# Shaping a nanobody against urease subunit gamma

The target is urease subunit gamma from Nitrososphaerota, possibly a single domain of the protein. The site spans several helices, nearby loops and the C-terminal tail. The binder is a nanobody, with binding loops CDR1, CDR2 and CDR3.

Target sequence: MIDIQIIIKGEKAQNSFSQKYYYPHESDEEIFFNSVQLVIARIEKKLKINLNEVLTIFLDFLVREHRKKRDIDEIKENLSKLLTHDQVLIGVPELVKKIEFSGRIDLNPKFTIVLNEPILIPEYIIKA

Starting nanobody: EVQLVESGGGLVQAGGSLRLSCVASGIDFTYGRLAWYRQPPGNERDWVATILLSGTDYADSVKGRFTVSRDNAKNTLYLQMNSLEPEDTATYYCWDILDKIWGQGTLVTVSS

Predicted starting complex, target first:
Amino acid sequence: MIDIQIIIKGEKAQNSFSQKYYYPHESDEEIFFNSVQLVIARIEKKLKINLNEVLTIFLDFLVREHRKKRDIDEIKENLSKLLTHDQVLIGVPELVKKIEFSGRIDLNPKFTIVLNEPILIPEYIIKA
Amino acid sequence: EVQLVESGGGLVQAGGSLRLSCVASGIDFTYGRLAWYRQPPGNERDWVATILLSGTDYADSVKGRFTVSRDNAKNTLYLQMNSLEPEDTATYYCWDILDKIWGQGTLVTVSS
Repeated sequence: MIDIQIIIKGEKAQNSFSQKYYYPHESDEEIFFNSVQLVIARIEKKLKINLNEVLTIFLDFLVREHRKKRDIDEIKENLSKLLTHDQVLIGVPELVKKIEFSGRIDLNPKFTIVLNEPILIPEYIIKA
Repeated sequence: EVQLVESGGGLVQAGGSLRLSCVASGIDFTYGRLAWYRQPPGNERDWVATILLSGTDYADSVKGRFTVSRDNAKNTLYLQMNSLEPEDTATYYCWDILDKIWGQGTLVTVSS
């Protein structure tokens, strides 16, 4: 079960919006995971991705790591290192200045994760 | 249990080639942020190469000679090392950036 609300704030205040991801059953989740595979295939072909595809990747990572019982602070840290400016369409980093994920996965307690400027400049990721 | 196991090291003459493998288990390779490091005898670990969703990057000392690749179906990271030089002598480690796990290392010795 996935029950997550995403709130996105851009550089301009009018570019804020929210989107709900609700997949109560495995058959519902399967539709989401099929879309994830399409986005991953685009990234592997070096194609740039749009805002919705960015959200798809972030949510999939969050769900997988949370189901592995990884600590929420660790998930937050790794989410902010997942994608770089070179992977996204022009303007996407300005649309995604802040992301808030809130809700629950499976029968686990509700949580909130807030990311500030989660799309990295490439130089930061090569020096782990 | 999360593990990285390197293999393919050995003794090779200068100018030769080796291919190292890093087999990952218990790791979600879909989002793998993986790197090769090396530790020359008596020195600290040095970054060699990184493979990401966005592509690959290399240390200046190995550009054009080393190539990193991955096979997601086999959960395996490769390092193809060509035109080896004695200064490439080191223990080579793979590193999972997301899980913060080192492999055990594989020794590469390049003789002149």

Every structure and binding effect here is computed rather than measured. Numbering runs sequentially along each chain and follows no antibody scheme. Mutations are always in the binder, and each design is built on and compared with the current lead, initially the starting nanobody.

## The loops and the target's charged rim

What does D28S + T30S + I97V + L98K, in CDR1 and CDR3, do?

Prediction: It comes out behind, with no reliable placement on the target. In the lead, D28 forms a salt bridge with target R64, while T30, I97 and L98 rest against target I40, A128 and N78, respectively. Smaller side chains and a lysine near basic target residues could each contribute.

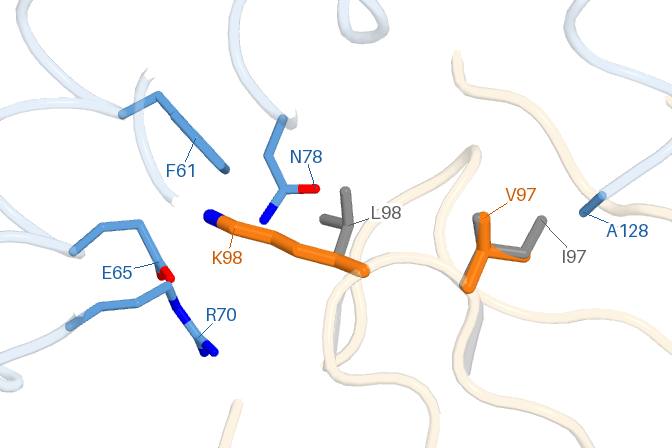
L98K and I97V overlaid on the earlier pose near target F61, R70, N78 and A128, with old side chains gray, new ones orange and target residues blue. Each close-up shows one of several predicted models, with close polar atoms joined by dashes; a bond that most other predictions lack is treated as absent in the text.

How does D57Y in CDR2 fare?

Prediction: Predicted affinity increases, and this becomes the lead. D57 has no lasting contact, whereas tyrosine lies against target I126, which binder W47 now also reaches. An aromatic ring probably covers this hydrophobic tail residue better than a short, charged side chain can.

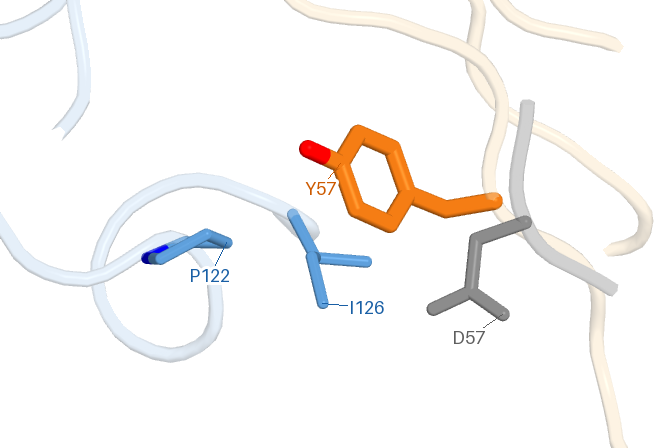
D57Y beside target P122 and I126.

What follows from D99P in CDR3?

Prediction: This is a predicted loss, and the binder's position becomes uncertain. Proline cannot make D99's salt bridge to target R70, and it may also constrain the loop unfavorably.

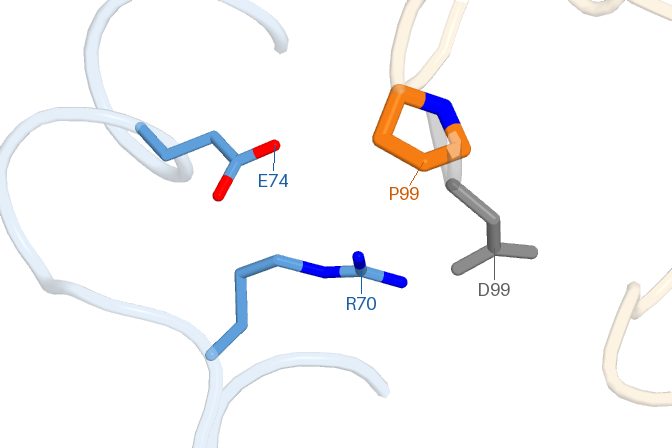
D99P with target R70 and E74.

## CDR2 and the central helices

What happens with S54G + G55R in CDR2?

Prediction: The modelled interface improves, and both mutations are kept. S54 lies against target Q87; glycine instead hydrogen-bonds through its backbone to target K46. G55 only grazes K46, but arginine reaches target D86 and Q87, forming a salt bridge with D86. That reach plausibly helps, though neither mutation is tested alone.

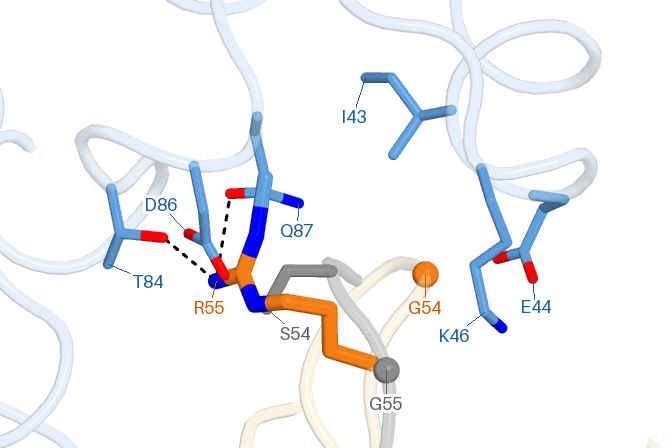
S54G and G55R near target K46, D86 and Q87, with the old binder overlaid on the new pose.

How does R33L + L53Y + L98N + D99W, spanning all three loops, compare?

Prediction: It falls far behind in the prediction, without a dependable pose. In the lead, R33 hydrogen-bonds to the backbone of target K81 and L82, L53 nestles against target I43 and E44, L98 covers target F61, and D99 pairs with target R70. Too much changes to single out a cause.

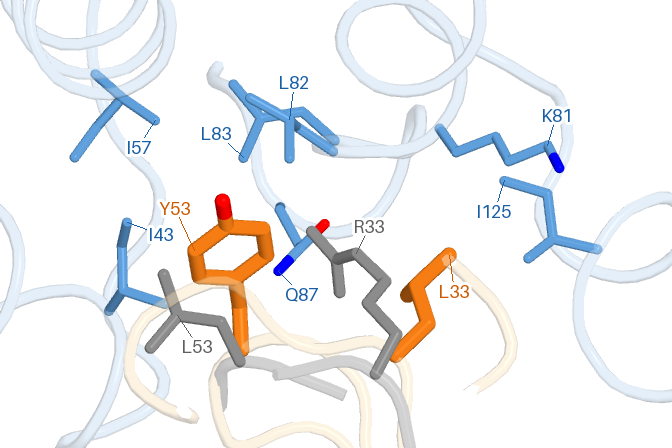
L53Y and R33L among target I43, K81, L82 and Q87.

What about T30D + Y31G + L53P + I97Y, also across all three loops?

Prediction: The predicted loss is large, and no trustworthy pose emerges. Glycine removes the Y31 ring, which sits against target I57, D60, F61 and R64. Proline may disturb L53's backbone hydrogen bond to target Q87. The replacements of T30, near target I40, and I97, against target A128, could matter too.

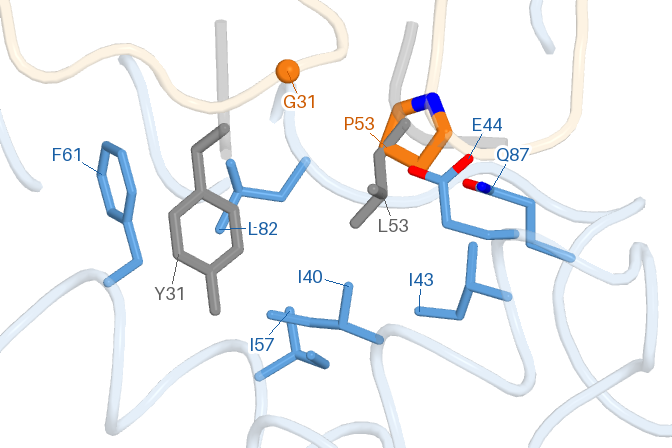
Y31G and L53P overlaid on the earlier pose near target I43, I57, F61 and Q87.

What does Y31N + Y57A, in CDR1 and CDR2, bring?

Prediction: The modelled interface deteriorates sharply, and the binder shifts. N31 only brushes target D60 and F61, losing the tyrosine's hydrogen bond to D60. A57 meets target I125 in place of P122 and I126, and binder W47 loses I126 too. The smaller side chains probably leave hydrophobic surface uncovered, although their separate costs are unknown.

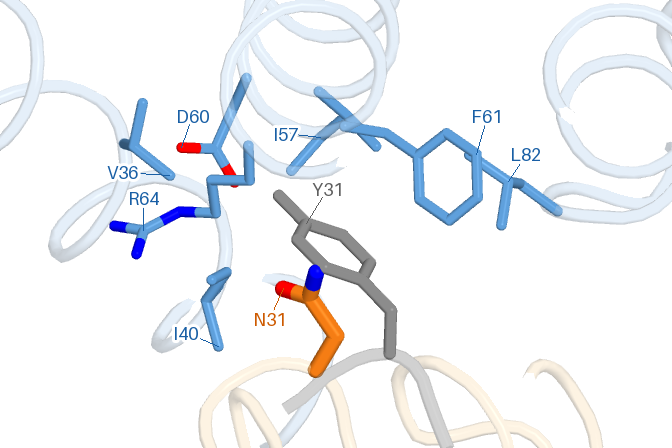
Y31N facing target I57, D60, F61 and R64.

## CDR3 and its neighbors

How does L98F in CDR3 perform?

Prediction: It comes out ahead and is carried forward. Like leucine, phenylalanine contacts target F61 and N78; it gives up target K81 but adds a backbone hydrogen bond to target R70. Binder Y31 also trades some packing for hydrogen bonds to the target backbone. The broader ring may fit better against F61.

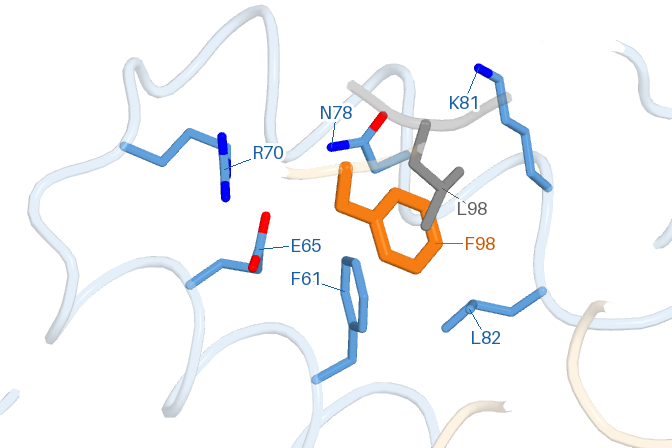
L98F near target F61, R70, N78 and K81.

And D99N, next along CDR3?

Prediction: Predicted affinity decreases. D99 now forms salt bridges with target K68 and R70, whereas asparagine offers only a hydrogen bond to R70. Since the shapes are similar, this result and D99P together suggest that negative charge matters here.

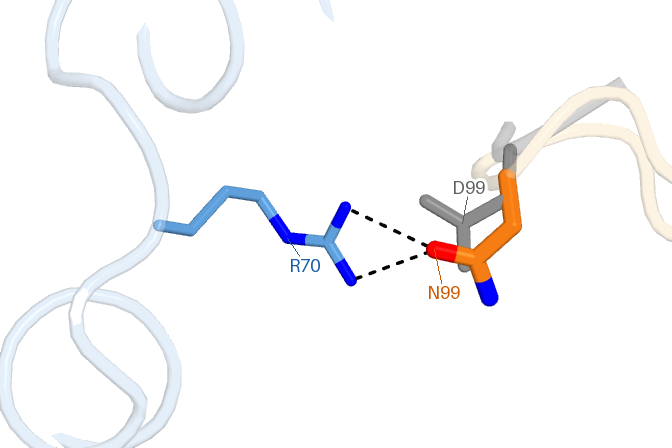
D99N beside target R70, with the old binder overlaid on the new pose.

Where does G32A + R33N + L52G + I97D, involving every loop, rank?

Prediction: It brings a predicted gain and takes the lead. I97 scarcely reaches target K81, but aspartate forms a salt bridge with it. R33 sits near the similarly charged target K68 and R70; neutral N33 just grazes target I125. G52 gives up leucine's contacts with target K81 and I126, and position 32 stays out of steady contact. Better charge matching is a plausible explanation, but no mutation is isolated.

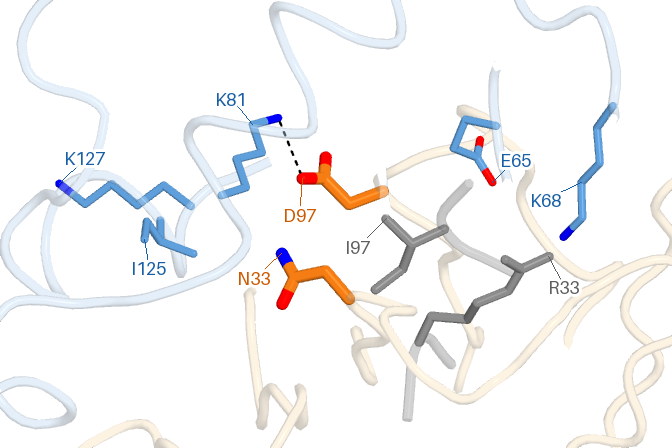
R33N and I97D with target K68, K81 and I125.

What is the effect of G54S + R55L + D97V + F98Y in CDR2 and CDR3?

Prediction: It comes out far behind, with no convincing binding arrangement. Leucine cannot reproduce R55's hydrogen bonds to the backbone of target K81 and L82, nor valine D97's salt bridge. Tyrosine adds a hydroxyl where F98 meets target F61 and L82, and serine adds bulk near target K46. Any of these may contribute.

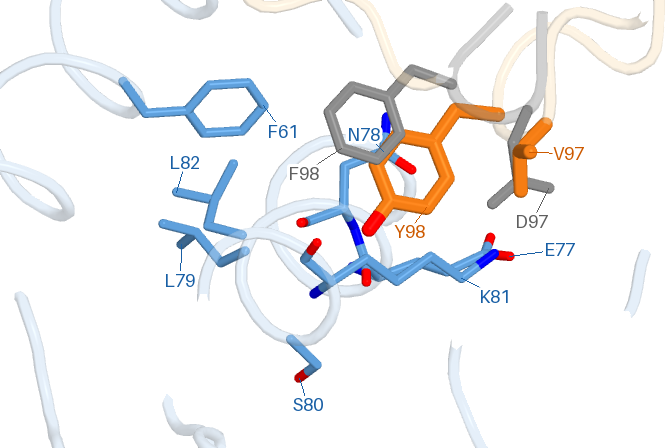
F98Y and D97V overlaid on the earlier pose near target F61, N78, K81 and L82.

## The edges of CDR1 and CDR2

What does D28T in CDR1 change?

Prediction: The modelled interface improves, giving a new lead. Threonine gives up the salt bridge to target R64, instead resting against that residue and hydrogen-bonding to target E65. A neutral hydroxyl may suit this mixed-charge spot. Elsewhere, binder N33 gains a hydrogen bond to the target K81 backbone, and R55 one to target Q87.

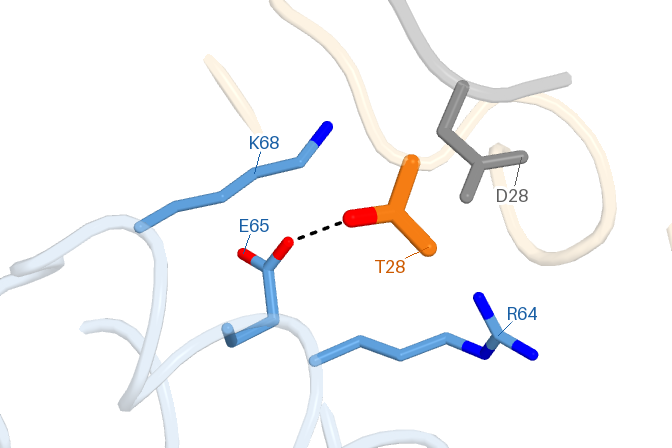
D28T beside target R64, E65 and K68.

How does T28Q + G54F, in CDR1 and CDR2, fare?

Prediction: Predicted affinity drops steeply. Q28 loses the hydrogen bond to target E65 and hardly reaches R64. F54 keeps the backbone bond to target K46 and adds contacts with I40, I43 and E44, yet the new N33 and R55 bonds vanish. The ring may displace its neighbors, though Q28 could share the blame.

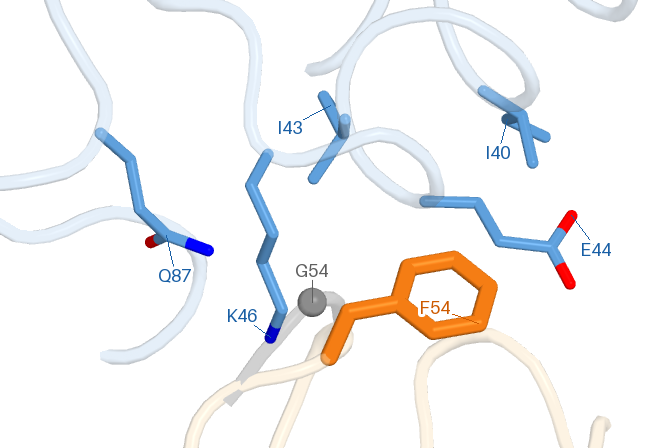
G54F near target I40, I43, E44 and K46.

What results from G26N + G54K in the same loops?

Prediction: Here the predicted loss is large. N26 loses glycine's faint contact with target K68 and R70. K54 merely skims target I43, E44 and K46, losing the backbone bond. Binder R55 pairs with target D86 but releases the backbone of K81 and L82. Bulk at position 54, or positive charge beside K46, may unsettle CDR2.

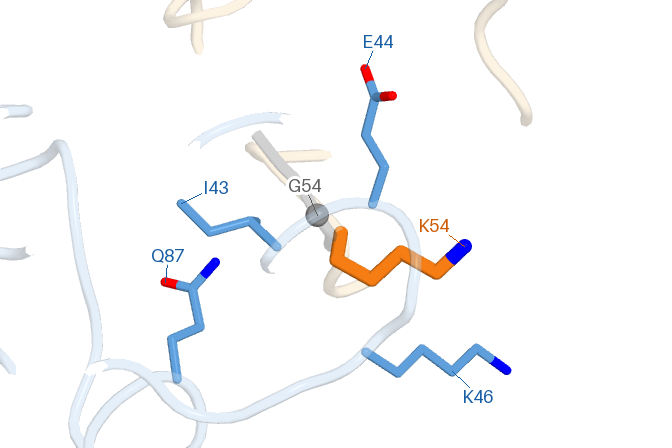
G54K near target I43, E44 and K46.

What does I27K in CDR1 do?

Prediction: It comes out behind. Isoleucine lightly touches target K68, while lysine makes no persistent contact, and neighboring T28 loses target R64 and E65. Repulsion from K68 or altered loop packing could be responsible.

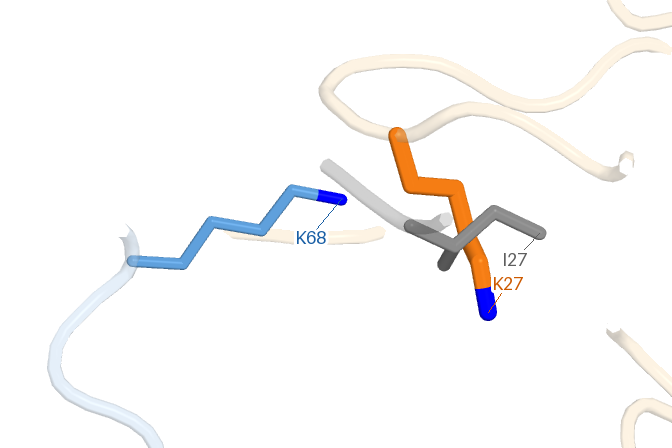
I27K near target K68.

How does R55F in CDR2 compare?

Prediction: The modelled interface deteriorates. Phenylalanine retains contact with target T84 and I125 but loses the hydrogen bonds to target Q87 and the backbone of K81 and L82. This position appears to need hydrogen-bond donors as well as bulk.

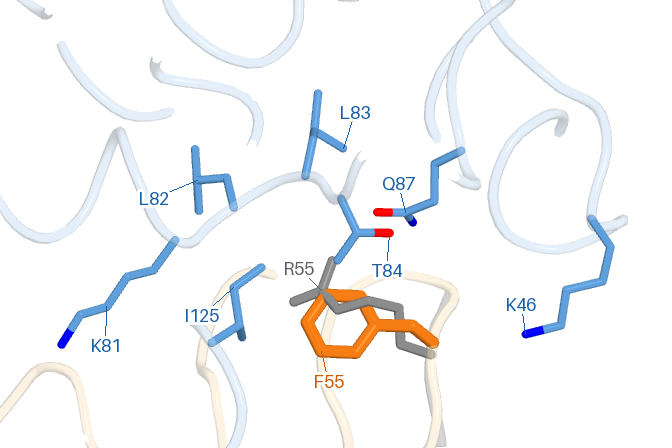
R55F among target K81, L82, T84, Q87 and I125.

## What the target wants

The best design is the lead established by D28T. It carries D28T + G32A + R33N + L52G + S54G + G55R + D57Y + I97D + L98F and comes out far ahead of the start in the prediction, with a confidently modelled interface.

Final sequence: EVQLVESGGGLVQAGGSLRLSCVASGITFTYANLAWYRQPPGNERDWVATIGLGRTYYADSVKGRFTVSRDNAKNTLYLQMNSLEPEDTATYYCWDDFDKIWGQGTLVTVSS

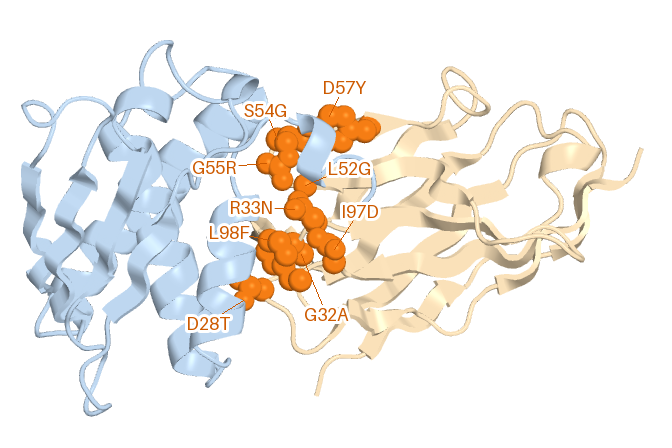
The final complex, with the target pale blue, the binder pale orange and side chains that differ from the start as orange spheres.

The predictions favor aromatic side chains on the hydrophobic patches: binder F98 against target F61 and L82, and Y57 against target P122 and I126. Binder Y31, against target I57 and F61, and L53, against target I43, also look worth keeping, though they are only changed alongside other mutations.

At the polar contacts, the predictions favor D99 opposite target R70, a neutral T28 beside target R64 and E65, and R55 donating hydrogen bonds to the target's K81–L82 backbone and Q87. Evidence from combined mutations also supports D97 opposite target K81 and a small residue at 54.

They argue against removing the charge at 99, replacing R55 with a hydrophobic residue and placing lysine at 27. More tentatively, they disfavor bulk at 54, shrinking both tyrosines at 31 and 57, and extra positive charge facing target K68, R70 and K81.